A minibinder against a MarR-type helix-turn-helix protein

The starting design is a helical minibinder of 72 residues with no reliably predicted position on its target, an HTH marR-type domain-containing protein from Eubacteriales. All structures and binding outcomes here are computed rather than measured.

Target sequence: MQRVIQSTISFYVMEFYKQFAAYTTQQLQEFGLSFGMMYFVIYVGKHPGCTPAEMTKKLHLDWGHCQRSVIKLVEDGFMTREKQGRSYHLGLTPAGERAFRTCHQVFFDWDAQNLSGLTEEEQHQLLSLLQKAARTRKESV

Starting binder: SIDDLFDAVDDEHFDEARRLAARLIRENKRRGDDDLEEEIIEALANIYFDAVDAGMDSETVSEKLIDLYDNA

The two are predicted to dock like this:
């Protein structure tokens, strides 16, 4: 018996992801920053002085992808790297700080523009349920 | 040892650093030590940055380090 995929949360997560990615790509175009680089800029912006290894672990990403992304962001003028003791420590340049503010803001702007079909109470409930579900997955890993 | 790896990186002895990293990666595949894994990844990042600063081609260094990490 075949179940309908439109009856799954996963189907709508995929739709929201596509919409968010398209929106964010447009908003980051002025910086020349791709959607795939957004999370690295956000992480370093929130954790100035972090190491590449620390970021790789926290973002649950492939090491090669993380390393190439950091180098590109340094070369493109968004990030700094300074060796302190044994490790390189990452930071944002002034251009990276400007990009960080946009990377941060797009989450709130997207929600405001795309979830207006839900009441504020419904949006809070949805967020609460998503947070609960995400914590359960982290604990099982 | 991981200390030897970082020392080799700090001294810019990159061939020695590569050999030490490969050995540690292979050994840790058996141990599964998450803390050592994190230190190995950090040493690889150091090798990459230092090699690029020394004038090596960044794509070439990146490919070699990714291959080292995946296939040690």
């Amino acid at each position: 018996m075949q179940r309908v995929i439109q009856s799954t949360i996963s189907f709508y997560v995929m739709e929201f992801y596509k919409q968010f990615a398209a929106y964010t790509t447009q908003q980051l175009q002025e910086f020349g920053l791709s959607f795939g680089m957004m999370y690295f800029v956000i992480y370093v912006g929130k954790h100035p002085g972090c190491t590449p290894a620390e970021m790789t672990k926290k973002l649950h990403l492939d090491w090669g992808h993380c390393q190439r992304s950091v180098i590109k962001l340094v070369e493109d003028g968004f990030m700094t790297r300074e060796k302190q003791g044994r490790s390189y420590h990452l930071g944002l340049t002034p251009a990276g700080e400007r990009a960080f503010r946009t990377c941060h803001q797009v989450f709130f702007d997207w929600d405001a523009q795309n979830l207006s079909g839900l009441t504020e109470e419904e949006q809070h409930q949805l967020l609460s349920l998503l947070q609960k579900a995400a914590r359960t997955r982290k604990e099982s890993v | 040892s991981i200390d030897d790896l970082f020392d080799a990186v700090d001294d810019e002895h990159f061939d020695e650093a590569r050999r030490l990293a490969a050995r540690l990666i292979r050994e840790n595949k058996r141990r599964g030590d998450d803390d050592l894994e994190e230190e190995i990844i950090e040493a690889l990042a150091n090798i990459y940055f230092d090699a690029v600063d020394a004038g090596m081609d960044s794509e070439t260094v990146s490919e070699k380090l990714i291959d080292l990490y995946d296939n040690a």

Each round mutates the template, meaning the best binder so far.

Round 1 changes alanine 45 to serine and isoleucine 66 to leucine. The way I see it, the pair is a non-event for predicted binding. These positions lie in binder helices 3 and 4, and the binder has no settled placement before or after. Neither mutation is kept.

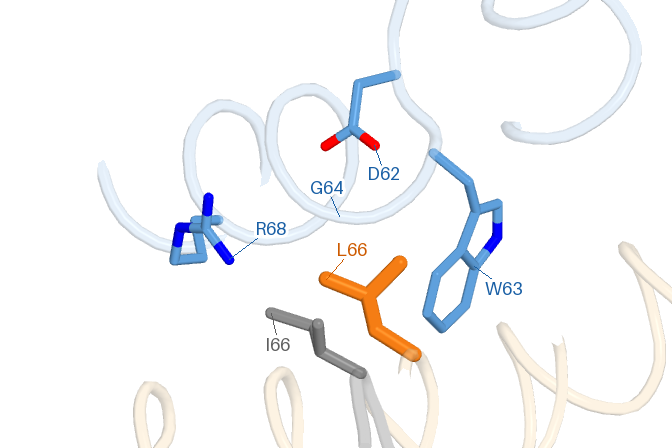
Isoleucine 66 to leucine, with the old side chain in gray, the new one in orange, and target Asp62, Trp63, Gly64 and Arg68 in blue. Only one of the repeated predictions is pictured each time, with dashes for its possible hydrogen bonds; only those that persist from model to model count as bonds in the text.

Round 2 evaluates aspartate 3 to methionine with glutamate 38 to aspartate. This binder is predicted to bind more weakly than the template. Helix 1 loses a charge and an acid on helix 3 gets shorter, but there are no dependable contacts to explain the decline. Both are dropped.

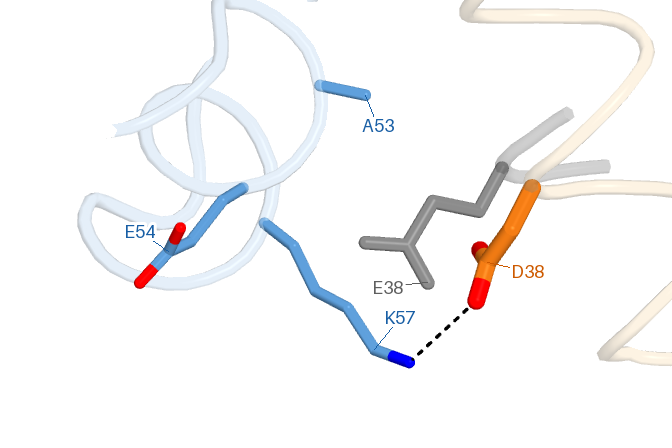
Glutamate 38 to aspartate, with target Ala53, Glu54 and Lys57.

For the phenylalanine 6 to arginine variant in round 3, computed affinity declines. A positive charge replaces an aromatic ring on helix 1. The docking remains uncertain, so the cause is unclear, and Phe6 stays.

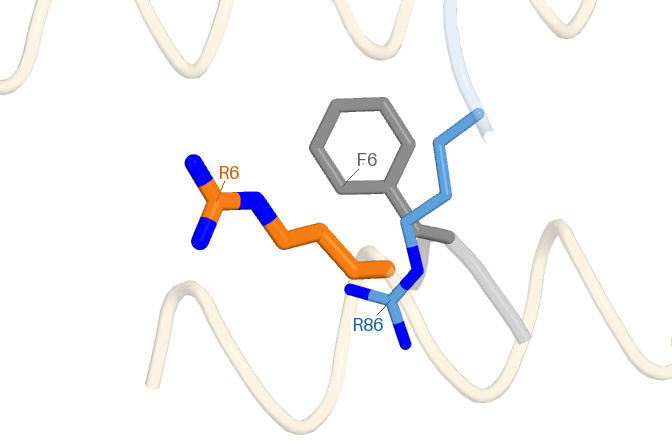
Phenylalanine 6 to arginine, with target Arg86.

Round 4 tries glutamate 38 to leucine on the binder: modelled binding is about flat against the template. Trading this acid on helix 3 for a hydrophobic side chain still leaves the binder without a clear seat, and the starting design stands.

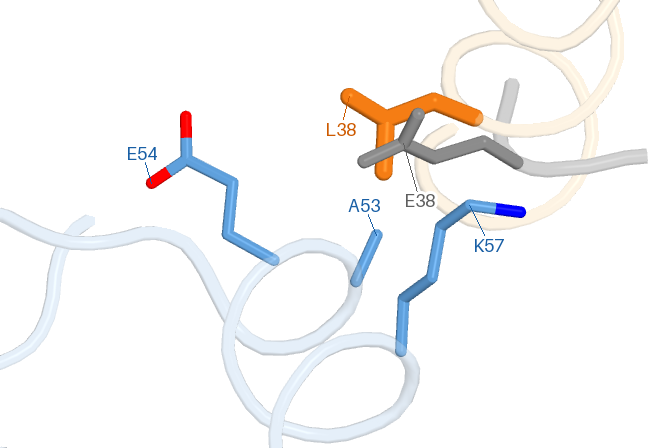
Glutamate 38 to leucine, with target Ala53, Glu54 and Lys57.

In round 5, my reading of the prediction is that tyrosine 48 to valine greatly strengthens binding. The binder now takes a well-defined position, with Val48 on helix 3 resting against target Ile71. A compact hydrophobic side chain may let the helix settle where tyrosine, among these particular neighbours, does not. This variant becomes the template.

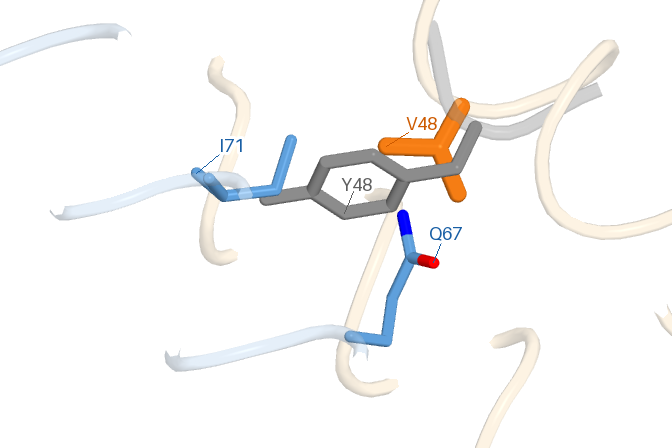
Tyrosine 48 to valine, with target Gln67 and Ile71.

Round 6 changes serine 62 to tryptophan, which I see as a loss for predicted binding. The serine, on helix 4, only grazes target Gln67 and Ile71, whereas the tryptophan lies against Gly64, Gln67 and Arg68. Meanwhile binder Glu42 loses its hydrogen bond to target Ser87, and binder Phe49 and Ile66 come away from target Ile71 and Arg68, respectively. In this setting the large ring seems to win its contacts by unseating others. It is not kept.

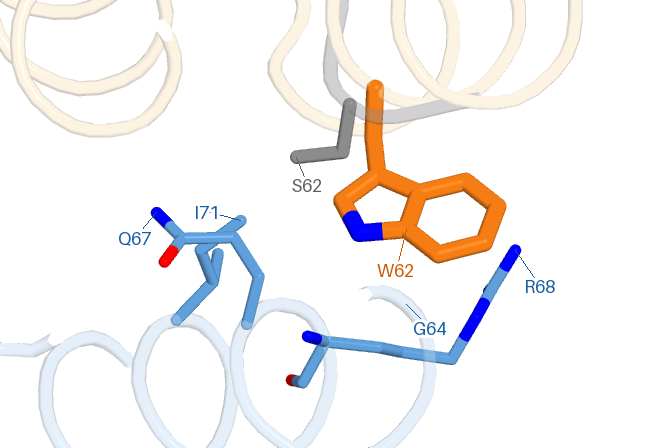
Serine 62 to tryptophan, with target Gly64, Gln67, Arg68 and Ile71.

Round 7 evaluates phenylalanine 49 to isoleucine. This binder is expected to bind more weakly than the template. From helix 3, the phenylalanine fills a pocket lined by target Pro52, Val70, Ile71, Arg81 and Tyr88. Isoleucine reaches only Arg81 and Tyr88, and the salt bridge from binder Asp50 to target Lys83 also goes. The shorter, branched side chain probably underfills the pocket, and the template is unchanged.

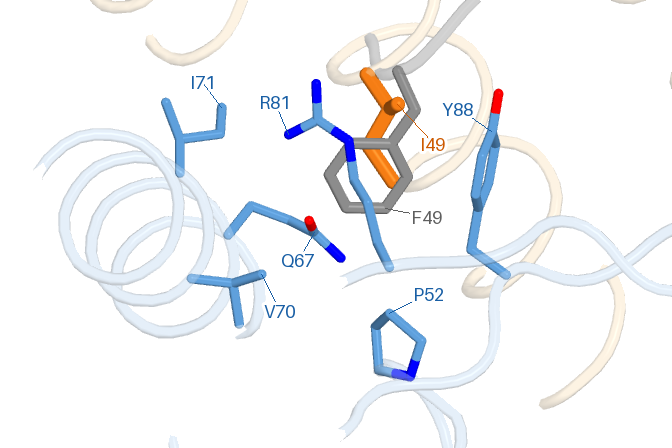
Phenylalanine 49 to isoleucine, with target Pro52, Val70, Ile71, Arg81 and Tyr88.

For the aspartate 3 to glutamine variant in round 8, predicted affinity holds roughly steady. The aspartate on helix 1 forms a salt bridge with target Arg86, which the neutral glutamine merely brushes. That bridge looks dispensable, perhaps because binder Glu39 pairs with the same arginine. Asp3 stays.

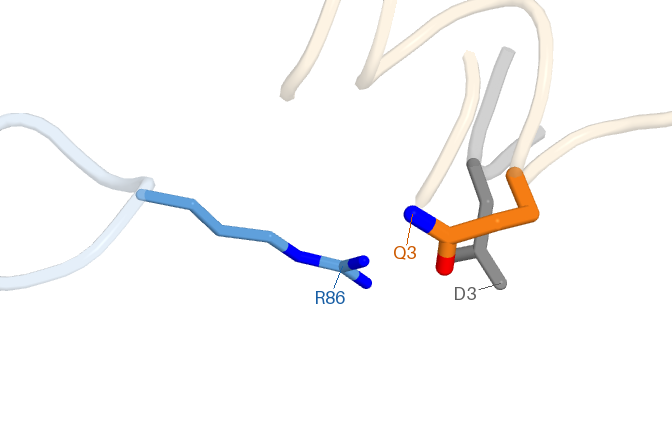
Aspartate 3 to glutamine, with target Arg86.

Round 9 tries leucine 44 to isoleucine: computed binding is far down against the template. The leucine on helix 3 sits against target Trp63, and with isoleucine the binder can no longer be placed reliably. The two are the same size, so shape is the likely issue, since branching next to the backbone changes how a side chain fits and suits a helix less well. Leu44 is retained.

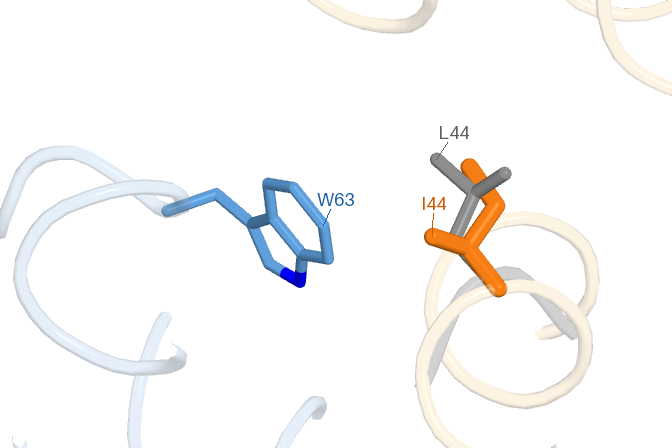
Leucine 44 to isoleucine, with target Trp63.

In round 10, my expectation from the modelling is that phenylalanine 6 to tyrosine leaves binding essentially unchanged. Either ring leans on target Arg86. Elsewhere, binder Asp50 gains a backbone hydrogen bond with target Tyr88 and binder Val52 meets target Ile71, while the bridge from binder Asp10 to target Lys83 and some packing around target Ala53 disappear. The gains and losses appear to cancel, and the mutation is not kept.

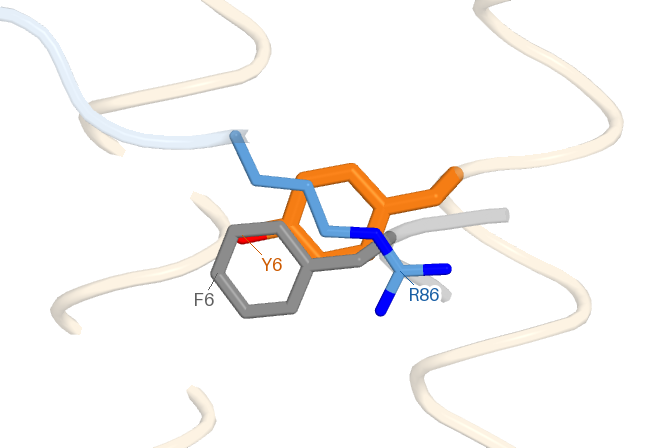
Phenylalanine 6 to tyrosine, with target Arg86.

Round 11 combines glutamate 39 to tyrosine with asparagine 46 to isoleucine. As I see it, this is a large loss for predicted binding. Both original helix 3 residues hold target Arg86, Glu39 by a salt bridge and Asn46 by a hydrogen bond to its backbone. The tyrosine finds no lasting partner, and the isoleucine touches target Arg86 and Tyr88 but cannot supply that hydrogen bond. The acids of binder helix 1 also rearrange, with Asp7 and Asp10 replacing Asp3 at the arginine. The lost polar contacts are a plausible cause, though neither mutation can be blamed alone. Both are dropped.

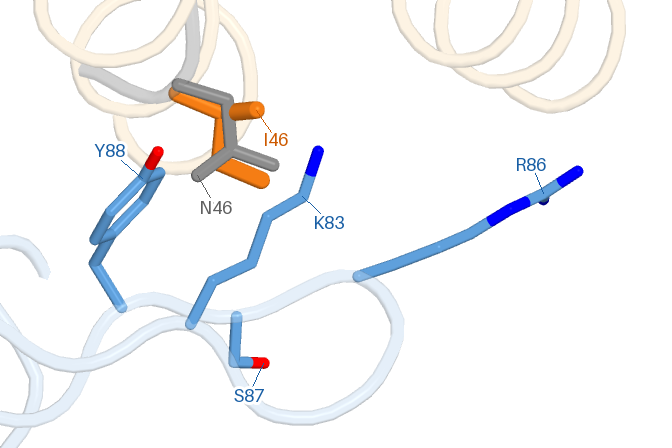
Asparagine 46 to isoleucine, with target Lys83, Arg86, Ser87 and Tyr88.

Round 12 evaluates glutamate 42 to aspartate with leucine 44 to isoleucine. This binder is modelled as binding more weakly than the template. Glu42, on helix 3, hydrogen bonds to target Thr51 and Ser87, while the shorter aspartate bonds to Thr51 and the backbone of Ala53. Binder Ile44 now contacts target Trp63, but binder Asp50 lets go of target Lys83 and Tyr88. The decline is milder than with Ile44 alone, which suggests that the aspartate partly compensates. Neither is carried forward.

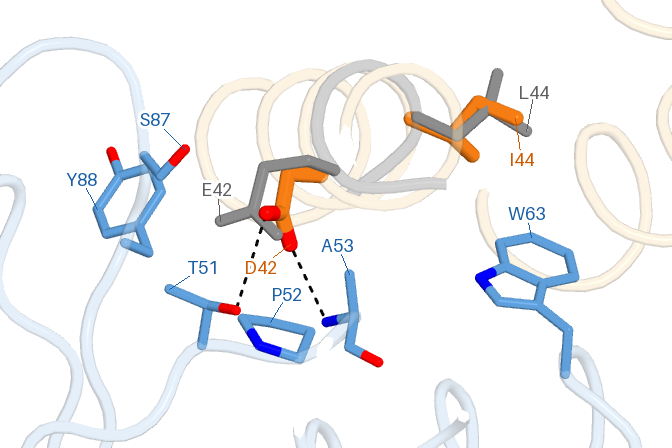
Glutamate 42 to aspartate and leucine 44 to isoleucine, with target Thr51, Ala53, Trp63 and Ser87.

For the isoleucine 41 to leucine variant in round 13, predicted affinity improves. The isoleucine touches target Ala53 and Trp63, and the leucine here touches only Trp63, so the contacts do not explain the gain. As at position 44, helix 3 may prefer a side chain that branches farther from the backbone. Leu41 enters the template.

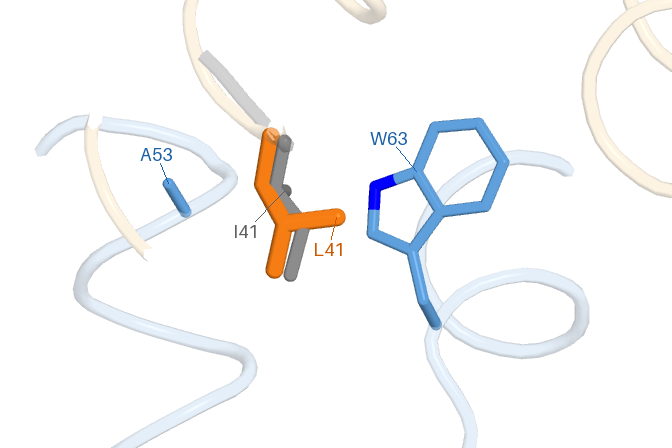
Isoleucine 41 to leucine, with target Ala53 and Trp63.

Round 14 tries glutamate 42 to aspartate with phenylalanine 49 to tryptophan: computed binding is up against the template. The tryptophan keeps the phenylalanine's pocket contacts and extends to target Leu90. The aspartate exchanges a hydrogen bond to target Ser87 for one to the backbone of target Ala53. Binder Glu38 also meets target Lys57, while binder Asp50 loses its packing against target Tyr88. A fuller pocket and a closer-fitting acid could both contribute, and the credit cannot be divided. Both join the template.

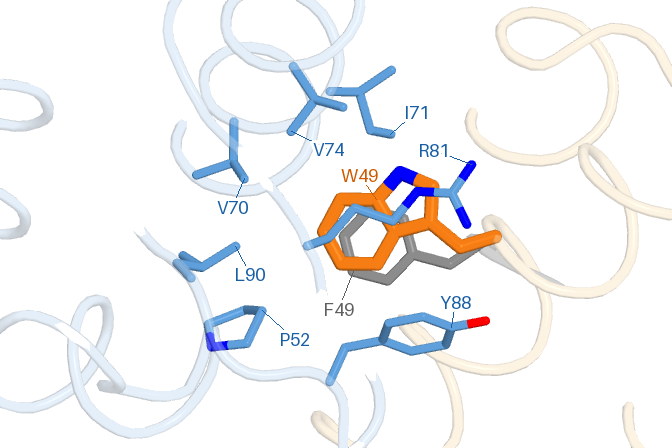
Phenylalanine 49 to tryptophan, with target Pro52, Val70, Ile71, Arg81, Tyr88 and Leu90.

Round 15 pairs leucine 41 to tyrosine with aspartate 42 to glutamate, and my reading is that they sharply weaken predicted binding. In this template the leucine touches target Ala53 and Trp63, and the tyrosine adds Thr56. The glutamate gives up the bond to the target's Ala53 backbone for one to Ser87. Earlier templates tolerate Glu42, so I suspect crowding by the tyrosine, but it is not tested alone. Both are discarded.

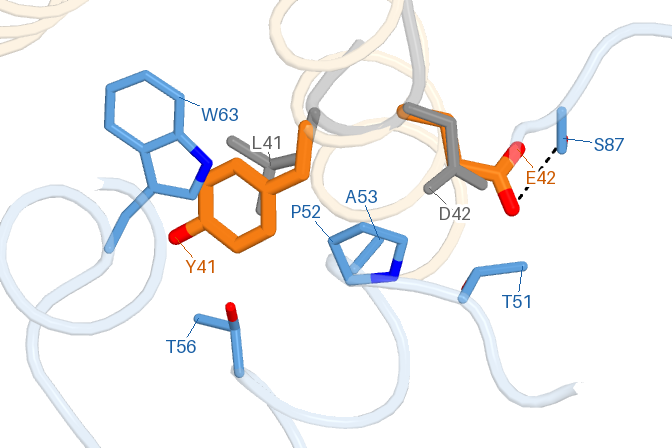
Leucine 41 to tyrosine and aspartate 42 to glutamate, with target Ala53, Thr56, Trp63 and Ser87.

Round 16 changes serine 62 to tryptophan on the current template. To my eye, it is a large loss for modelled binding. Where the serine skims target Ile71, the tryptophan covers Trp63, Gly64, Gln67 and Arg68 and hydrogen bonds to the Gly64 backbone. However, binder Trp49 no longer reaches target Leu90, and target Arg68 loses its salt bridge with binder Glu63 and its packing with binder Ile66. Again the ring seems to disturb its surroundings, and it is not kept.

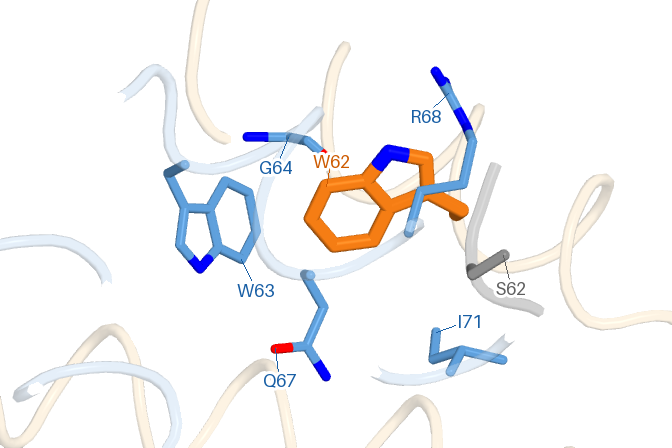
Serine 62 to tryptophan, with target Trp63, Gly64, Gln67, Arg68 and Ile71.

Round 17 evaluates aspartate 42 to tyrosine. This binder is predicted to bind far more weakly than the template. The aspartate bonds to the backbone of target Ala53 and nestles against target Ser87, whereas with tyrosine the whole docking becomes uncertain. This small polar site probably has no room for an aromatic ring. Asp42 stays.

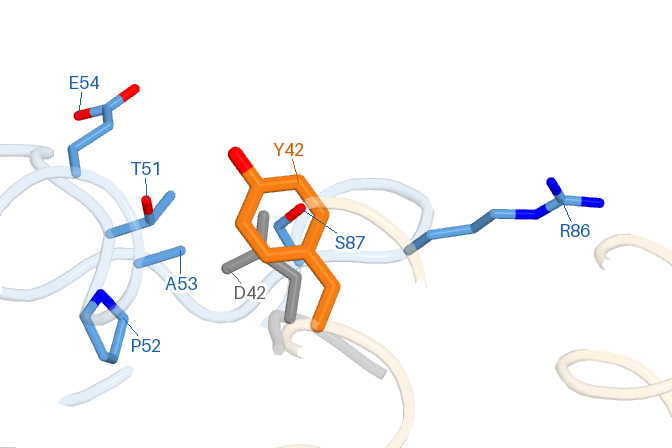
Aspartate 42 to tyrosine, with target Thr51, Pro52, Ala53 and Ser87.

For the round 18 variant, valine 48 to tyrosine with serine 62 to tryptophan, predicted affinity improves. Tyr48 rests on target Ile71 as the valine does. Trp62 turns the serine's glancing touch of target Ile71 into real packing and also spans Trp63, Gly64, Gln67 and Arg68. Binder Glu59 takes over from Glu63 in the salt bridge to target Arg68, while binder Trp49 leaves target Leu90 and binder Ser58 loses a hydrogen bond to target Glu75. Only Tyr48 separates this variant from that of round 16, so the two positions appear coupled, perhaps because the tyrosine helps seat the tryptophan against the target helix. Both mutations are kept.

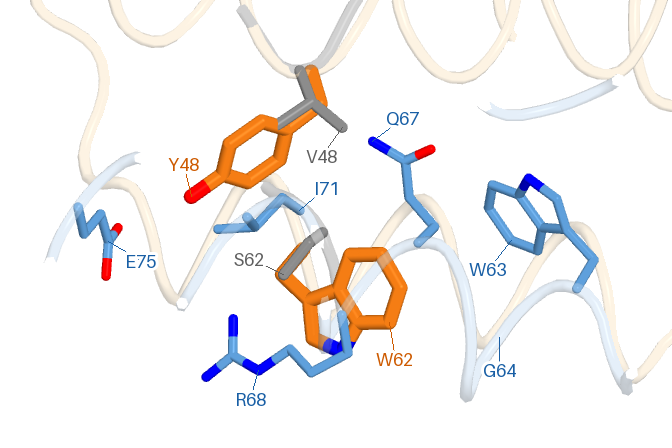
Valine 48 to tyrosine and serine 62 to tryptophan, with target Trp63, Gly64, Gln67, Arg68, Ile71 and Glu75.

The round 18 design is the best overall, with a confidently modelled interface and far better predicted binding than the start. It differs by Leu41, Asp42, Trp49 and Trp62, with position 48 back at its original tyrosine.

Final binder: SIDDLFDAVDDEHFDEARRLAARLIRENKRRGDDDLEEEILDALANIYWDAVDAGMDSETVWEKLIDLYDNA

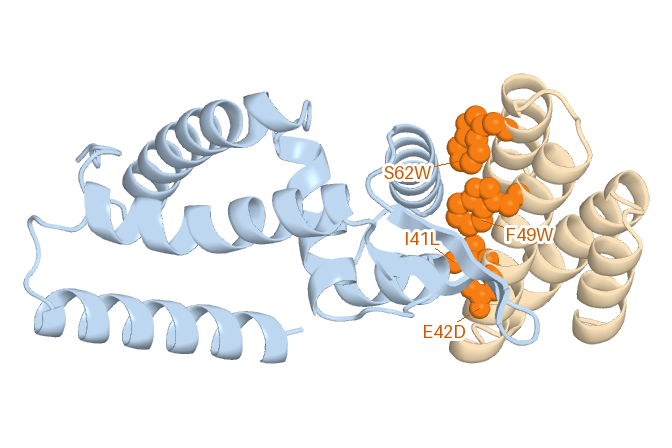
The whole final complex, with the target in pale blue, the binder in pale orange and the side chains that differ from the start as orange spheres.

The predictions favor a hydrophobic face on binder helices 3 and 4. Position 49 wants a large aromatic for the pocket formed by target Pro52, Val70, Ile71, Arg81 and Tyr88. Positions 41 and 44 do best with leucine against target Trp63, which binder Ile66 and Tyr69 also contact. Positions 48 and 62, around target Ile71, are best chosen together: valine serves alongside Ser62, and tryptophan at 62 is favored only alongside Tyr48.

Around that face, the favored designs keep polar side chains. Position 42 suits an acid, aspartate in the best design, near target Ala53 and Ser87. Binder Glu39 and Asn46 hold target Arg86 and are worth preserving as a pair, with an aromatic at position 6 beside them. Binder acids also meet the target's other positive charges, with Asp10 and Asp50 at Lys83, Glu38 at Lys57, Asp53 at Arg81 and Glu59 at Arg68, although the worth of each bridge is untested. The charge at binder position 3 appears optional.

On the binder, the predictions argue against isoleucine at 41, 44 or 49, tyrosine at 42, Tyr41 combined with Glu42, Tyr39 combined with Ile46, and Trp62 alongside Val48.